The target is the small ribosomal subunit protein bS20 from Verrucomicrobiota: MPNIKSAKRRMRSDEVKQTRNRGVKSSLKTAERRLDDAIKDGKKETTVAALKDVNSSYDRAVKQGVVNASKASRKKSRLAKRVNAAV

The starting binder is a nanobody: QVQLVETGGGLVQPGGSLRLSCTASGYTSNIDASNWVRQAPGKGLEWLSGIEEDDGYIYYVDSVKGRFTISRDNAKNTLYLQMNSLQPDDTAVYFCARGSLWDFDPDDLDYWGQGTQVTVSS

In silico complex, binder last:
Amino acid sequence: MPNIKSAKRRMRSDEVKQTRNRGVKSSLKTAERRLDDAIKDGKKETTVAALKDVNSSYDRAVKQGVVNASKASRKKSRLAKRVNAAV
Amino acid sequence: QVQLVETGGGLVQPGGSLRLSCTASGYTSNIDASNWVRQAPGKGLEWLSGIEEDDGYIYYVDSVKGRFTISRDNAKNTLYLQMNSLQPDDTAVYFCARGSLWDFDPDDLDYWGQGTQVTVSS
Repeated sequence: MPNIKSAKRRMRSDEVKQTRNRGVKSSLKTAERRLDDAIKDGKKETTVAALKDVNSSYDRAVKQGVVNASKASRKKSRLAKRVNAAV
Repeated sequence: QVQLVETGGGLVQPGGSLRLSCTASGYTSNIDASNWVRQAPGKGLEWLSGIEEDDGYIYYVDSVKGRFTISRDNAKNTLYLQMNSLQPDDTAVYFCARGSLWDFDPDDLDYWGQGTQVTVSS
């Protein structure tokens, strides 16, 4: 693995923002896992609720500058298609 | 765990072409994308291109769009980067890497190969 740390020069405030961004990314991964689990369980109401949570989380992450807007839009669309195919 | 091995680097004259390959072995969970990243001498990591693993959607950084083409062969578990119209400032170590594509930041990539040197010089 390359030495990524030697390539970064950031102010103290950038370190705080990076920690917050990792938390947002971790929360997105958790929300997607909950959606995946709901789809596997076959519970329609839980799946619809989990999809709404994931979509809201992506929208917030885009506003916070954590996730690219085009990537978020594509991800939401594909997740909706997965849910429609499963329900 | 996944292991990544890059090949295809070398010395090429300006205007030339190279094709890089990255063969993956092993498995991972929660891998969103396969990517190419480079590091020029004395510079930081620059993300170049990536393919989403689930639907194959492709992204490029603007500086290589039109000159570089990312592709993959799922049967061989191999990622490719076709590099055309190479110039001296394309000289770098090129890495394949796997991980999430959040905002195209190399810091988000979890698995890395050892890299392959590309040198563009007369």

The site of interest is mostly helical and rich in lysine and arginine, among which lie the target's acidic Glu32 and Asp36 and its more hydrophobic Leu28, Tyr58 and Val67. Mutations fall in the nanobody's binding loops, CDR1, CDR2 and CDR3, and numbering runs sequentially along each chain, following no antibody scheme. All structures and effects on binding described here are computed predictions, not laboratory measurements.

## Round 1: Tyr57 and Leu101

The binder takes aspartate in place of Tyr57 in CDR2 and glutamine in place of Leu101 in CDR3. The starting design cannot be placed reliably on the target, so its residues have no assignable partners. The variant is predicted to bind worse, and its placement is also uncertain. Lost hydrophobic surface may matter, but the two effects cannot be separated.

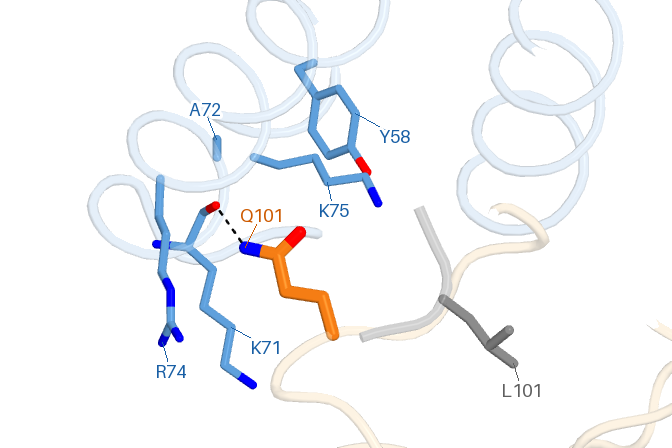
Glutamine (new, orange) in place of Leu101 (old, gray), with target residues (blue) including Tyr58, Lys71 and Lys75, and the old binder laid onto the new pose. Dashes in these pictures mark polar contacts in a single prediction; the description keeps to bonds found in a majority of the models.

## Round 2: Asp55

Tryptophan in place of Asp55 exchanges a small CDR2 acid for a bulky aromatic group. This is predicted to impair binding relative to the starting design. No dependable pose emerges, although giving up a negative charge is plausibly costly against so basic a target.

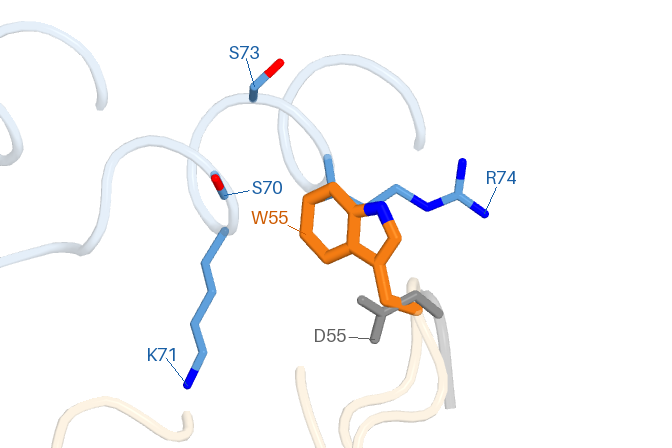
Tryptophan in place of Asp55, with target Ser70, Lys71, Ser73 and Arg74, and the old binder overlaid on the new pose.

## Round 3: Tyr59

Aspartate in place of Tyr59 trades a CDR2 aromatic ring for an acid. The variant is inferior to the starting design by the score. Its contacts are unresolved, but the result suggests that extra negative charge is not enough in itself.

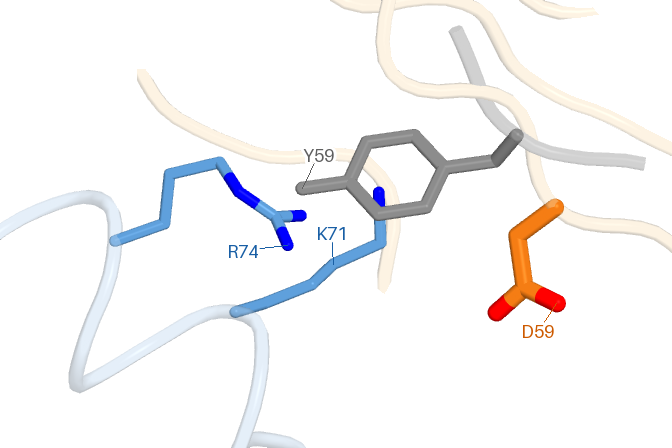
Aspartate in place of Tyr59, with target Lys71 and Arg74.

## Round 4: Leu101

Aspartate in place of Leu101 puts a charge at a hydrophobic CDR3 position. The nanobody is predicted to bind more weakly, and it still has no settled orientation. One possible reason is that a carboxylate is costly to withdraw from water unless it finds a partner.

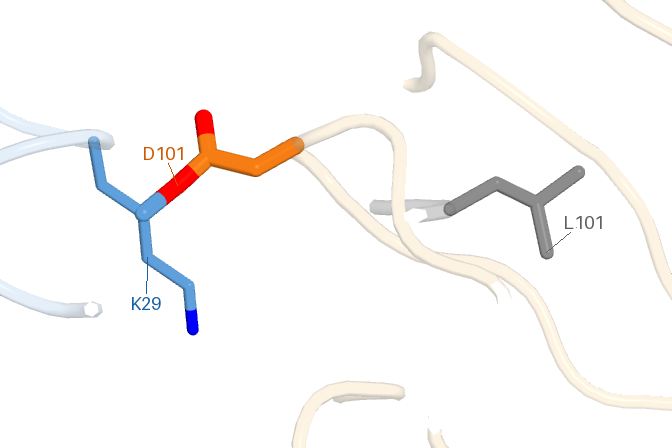
Aspartate in place of Leu101, with target Lys29, and the old binder overlaid on the new pose.

## Round 5: Asp103

Valine in place of Asp103 gives CDR3 a branched hydrocarbon where it had an acid. The mutation is predicted to diminish binding. Weaker attraction to the basic target could be responsible, though there is no trustworthy structure to support this.

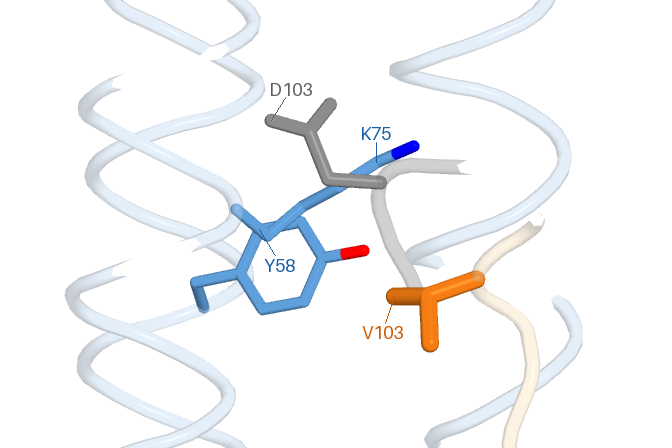
Valine in place of Asp103, with target Tyr58 and Lys75, and the old binder overlaid on the new pose.

## Round 6: Asp54 and Trp102

Tryptophan in place of Asp54 and aspartate in place of Trp102 swap an acid and a large ring between CDR2 and CDR3. The pair is predicted to impair binding, with the pose still undetermined. Because overall composition is unchanged, the location of these side chains appears to matter.

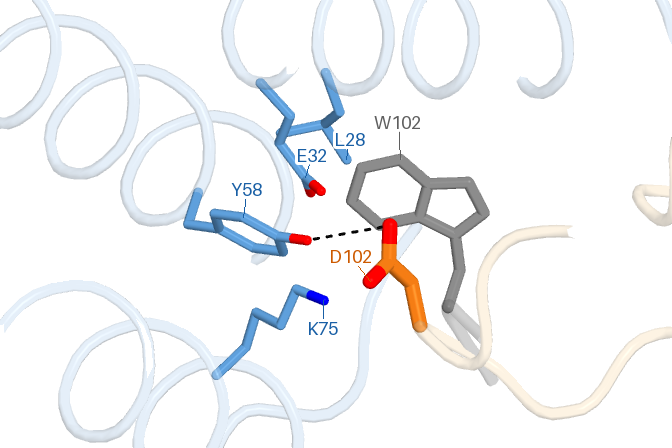
Aspartate in place of Trp102, with target Leu28, Glu32, Tyr58 and Lys75, and the old binder overlaid on the new pose.

## Round 7: Tyr57, Ser100 and Phe104

This round combines phenylalanine in place of Tyr57, glycine in place of Ser100 and tyrosine in place of Phe104. One ring loses a hydroxyl, another gains one, and the CDR3 backbone becomes freer. By the score, the result is inferior to the starting design. No reliable contacts explain why.

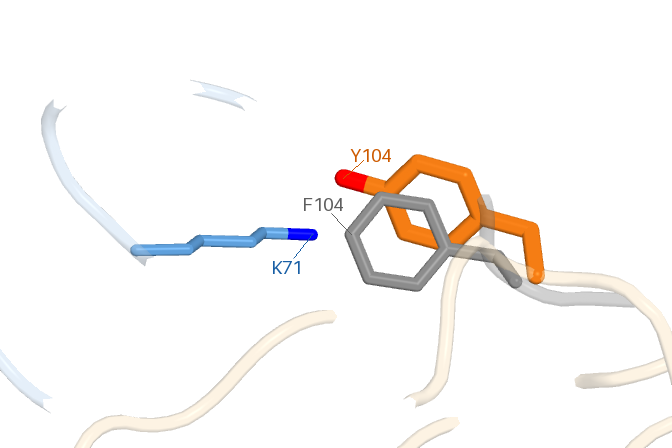
Tyrosine in place of Phe104, with target Lys71, and the old binder overlaid on the new pose.

## Round 8: Asp55, Asp103 and Asp108

Glutamate in place of Asp55 lengthens a CDR2 acid, while asparagine in place of both Asp103 and Asp108 neutralizes two in CDR3. The variant is predicted to bind worse, so the starting design remains the best so far. Lost charge is a reasonable suspect, but the pose is uncertain and no mutation is isolated.

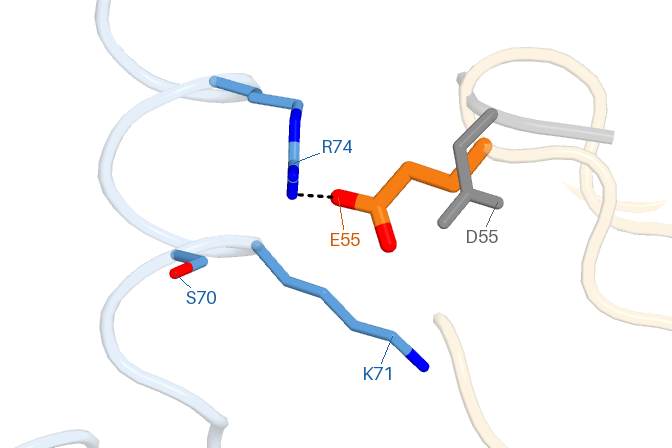
Glutamate in place of Asp55, with target Ser70, Lys71 and Arg74, and the old binder overlaid on the new pose.

## Round 9: Ser29 and Ser100

Two small residues without known partners are enlarged, with arginine in place of Ser29 in CDR1 and phenylalanine in place of Ser100 in CDR3. Together they are predicted to improve binding, and both are carried forward.

The nanobody now adopts a defined pose. Phe100 rests against target Lys29, whose long hydrocarbon stem offers a suitable surface for a ring. The binder's Arg29 lies near target Arg33, a potentially repulsive pairing. The phenylalanine thus looks the likelier contributor, although neither mutation is tested alone.

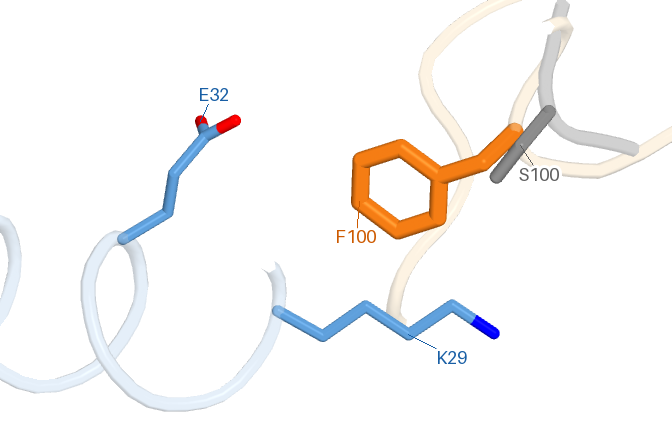
Phenylalanine in place of Ser100, with target Lys29 and Glu32.

## Round 10: Tyr57 and Trp102

The mutations are arginine in place of Tyr57, which lies against target Arg74, and phenylalanine in place of Trp102. The tryptophan nestles among target Lys25, Leu28, Lys29 and Val67, and its backbone hydrogen-bonds to that of target Asn68.

The variant is predicted to bind more weakly than the best design so far and is dropped. It also loses the defined pose. A smaller ring may fill the hydrophobic patch less well, the new arginine may repel target Arg74, or both.

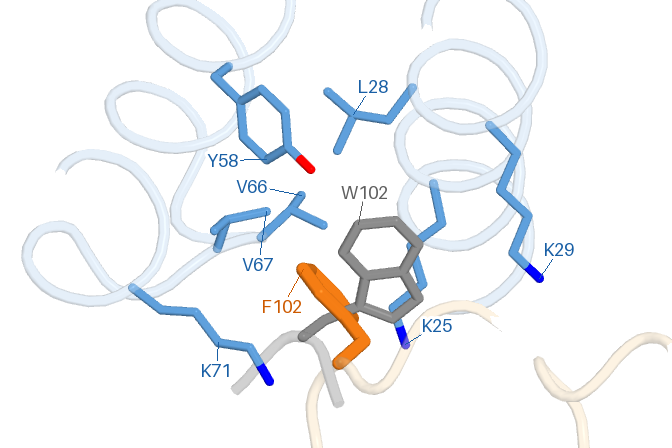
Phenylalanine in place of Trp102, with target residues including Lys25, Leu28, Lys29, Tyr58 and Val67.

## Round 11: Tyr57

Threonine in place of Tyr57 removes the CDR2 ring that touches target Arg74 and leaves a short polar side chain. This is predicted to boost binding and is kept.

Thr57 makes no lasting contact with the target. Elsewhere, Trp102 gains a hydrogen bond to target Tyr58, and the binder's Arg29 forms a salt bridge with target Asp36 while also approaching the like-charged target Lys40. The benefit seems indirect, with the smaller residue perhaps letting the other loops settle more favorably.

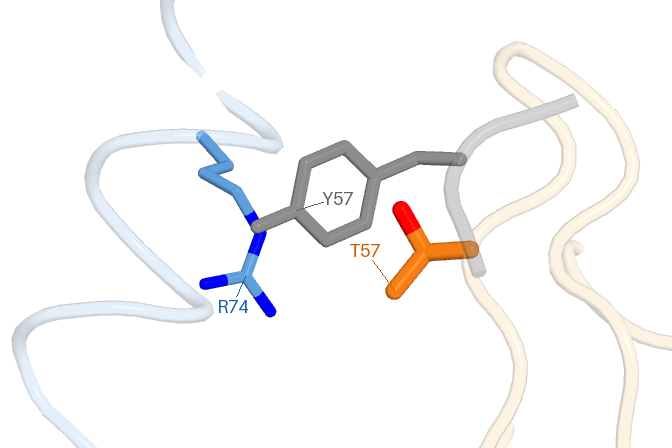
Threonine in place of Tyr57, with target Arg74.

## Round 12: Asp105

Leucine in place of Asp105 substitutes an uncharged group of similar shape for a CDR3 acid that forms a salt bridge with target Lys25. The mutation is predicted to impair binding severely and is discarded. The nanobody can no longer be placed with confidence, which suggests that this charge pair helps anchor the loop.

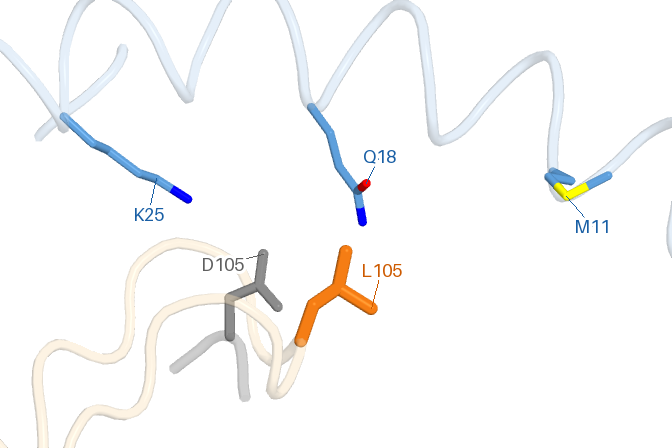
Leucine in place of Asp105, with target Met11, Gln18 and Lys25.

## Round 13: Asp54 and Asp105

Alanine in place of Asp54 trims a side chain lying against target Arg78, and lysine in place of Asp105 reverses the charge facing target Lys25. This variant is predicted to bind worse and is set aside. Its pose is uncertain. Loss of the salt bridge would agree with round 12, though the alanine's share is unknown.

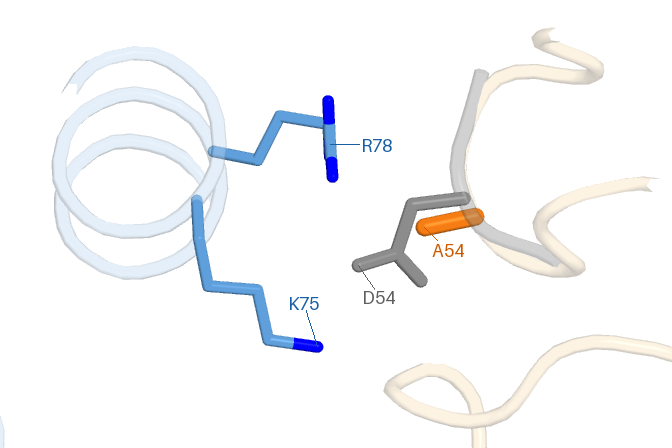
Alanine in place of Asp54, with target Lys75 and Arg78, and the variant overlaid on the earlier design's pose.

## Round 14: Phe100, Trp102 and Asp103

CDR3 receives glutamate in place of each of Phe100, Trp102 and Asp103. The phenylalanine touches target Lys29 and Glu32, the tryptophan covers the patch around target Leu28, Tyr58 and Val67, and the aspartate pairs with target Lys25.

The triple mutant is far inferior by the score and is not kept. No clear pose survives. Even on a basic target, acids probably cannot replace the broad packing surfaces of aromatic rings, although the three effects are not separated.

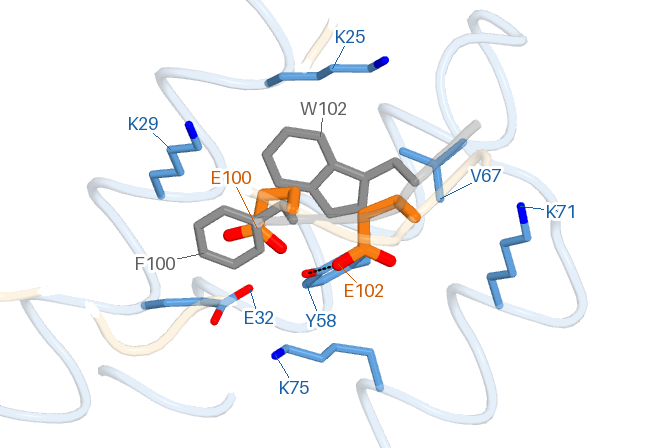
Glutamate in place of Phe100 and Trp102, with target residues including Lys25, Lys29, Glu32, Tyr58 and Val67.

## Round 15: Asn30

Tyrosine in place of Asn30 enlarges a CDR1 residue that leans on target Arg33. The nanobody is predicted to bind much more tightly and becomes the best design so far.

Tyr30 lies along target Glu32, Arg33 and Asp36. It hydrogen-bonds to target Glu32 and Lys75 and makes a backbone hydrogen bond with target Arg33. The binder's Arg29 and Phe100 now also press against that arginine. In exchange, Arg29 gives up its salt bridge to target Asp36, along with its closeness to target Lys40, and the binder's Asp32 approaches the like-charged target Glu32. A ring that offers both packing surface and a polar tip probably outweighs the costs.

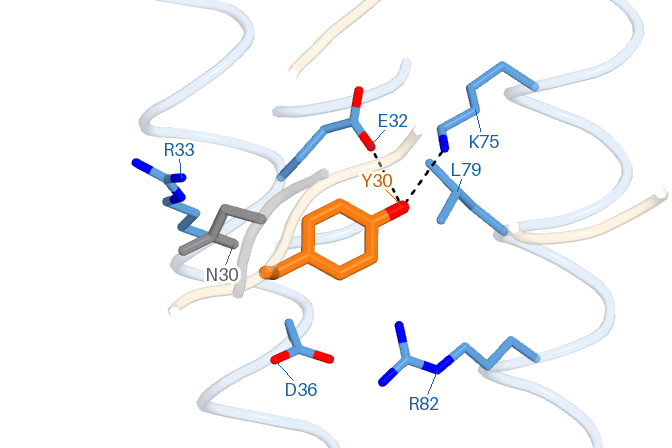
Tyrosine in place of Asn30, with target residues including Glu32, Arg33, Asp36 and Lys75.

## Round 16: Ala33

Serine in place of Ala33 adds a hydroxyl to a CDR1 residue with no persistent target contact. The mutation is predicted to diminish binding greatly, so the round 15 design stands. The pose becomes unreliable. The contacts do not explain this, though a change in loop conformation is possible.

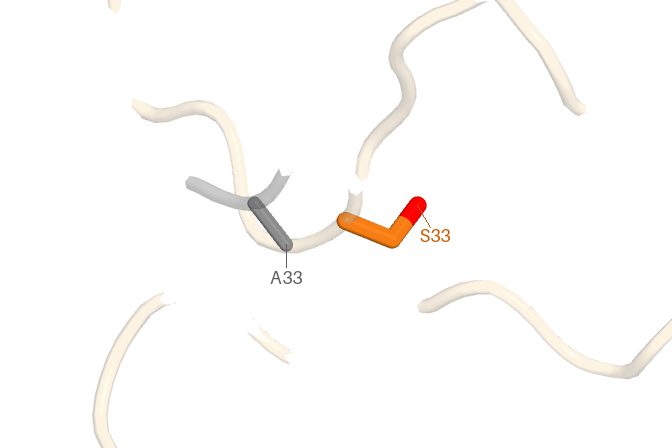
Serine in place of Ala33, with no target residue near enough to be drawn.

## Round 17: Ala33, Leu101 and Phe104

Serine in place of Ala33 is now joined by asparagine in place of Leu101 and glycine in place of Phe104. Of the old residues, only Leu101 steadily engages the target, through a backbone hydrogen bond to Lys71. The combination is predicted to bind better, and all three mutations are retained.

Asn101 preserves the backbone bond, while Ser33 and Gly104 have no regular target partners. The binder's Asp108 gains a backbone hydrogen bond to target Lys29, and its Asp54 loses contact with target Arg78. Since the serine alone is strongly unfavorable, its effect appears to depend on context. One or both CDR3 mutations may let the loops rearrange to accommodate it.

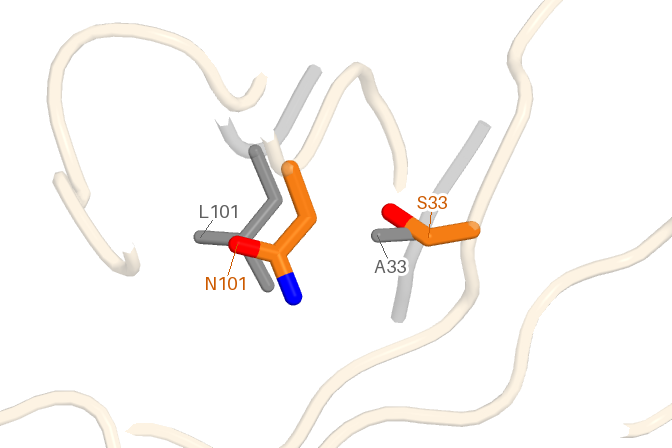
Asparagine in place of Leu101 and serine in place of Ala33, with no target residue near enough to be drawn.

## What the target wants from a binder

The best design overall comes from round 17: QVQLVETGGGLVQPGGSLRLSCTASGYTRYIDSSNWVRQAPGKGLEWLSGIEEDDGTIYYVDSVKGRFTISRDNAKNTLYLQMNSLQPDDTAVYFCARGFNWDGDPDDLDYWGQGTQVTVSS

It carries Arg29, Tyr30, Ser33, Thr57, Phe100, Asn101 and Gly104. Its interface is modelled with confidence, and it is predicted to bind far better than the starting nanobody.

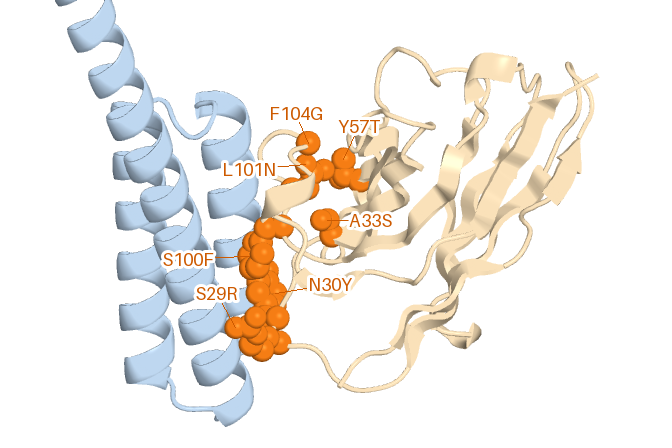
The whole final complex, with the target pale blue, the binder pale orange and side chains that differ from the start as orange spheres.

The predictions favor aromatic side chains at binder positions 30, 100 and 102. Tyr30, the largest gain from a single mutation, covers target Glu32, Arg33 and Asp36 and keeps its hydrogen bond to the glutamate. Phe100 lies against target Lys29, Glu32 and Arg33. Trp102 occupies the patch formed by target Lys25, Leu28, Lys29, Tyr58 and Val67.

Around these rings, the predictions favor acids positioned to meet the target's bases. In CDR3, Asp103, Asp105 and Asp108 converge on target Lys25, and Asp110 bridges target Lys29 and Arg33. In CDR1, Asp32 pairs with target Lys75. In CDR2, Glu52 pairs with target Lys71 and Arg78, Asp55 also meets that arginine, and Tyr59 adds a hydrogen bond to target Arg74. At binder position 57, a small threonine is preferred to tyrosine despite making no lasting contact.

The predictions disfavor hydrophobic replacements for the binder's Asp55, Asp103 or Asp105, and aspartate in place of Tyr59 or Leu101. Every variant lacking Trp102 also scores worse, though each carries other mutations. Serine at binder position 33 is tolerated only alongside the mutations at 101 and 104, so even a residue with no target partner is best judged together with the surrounding loops.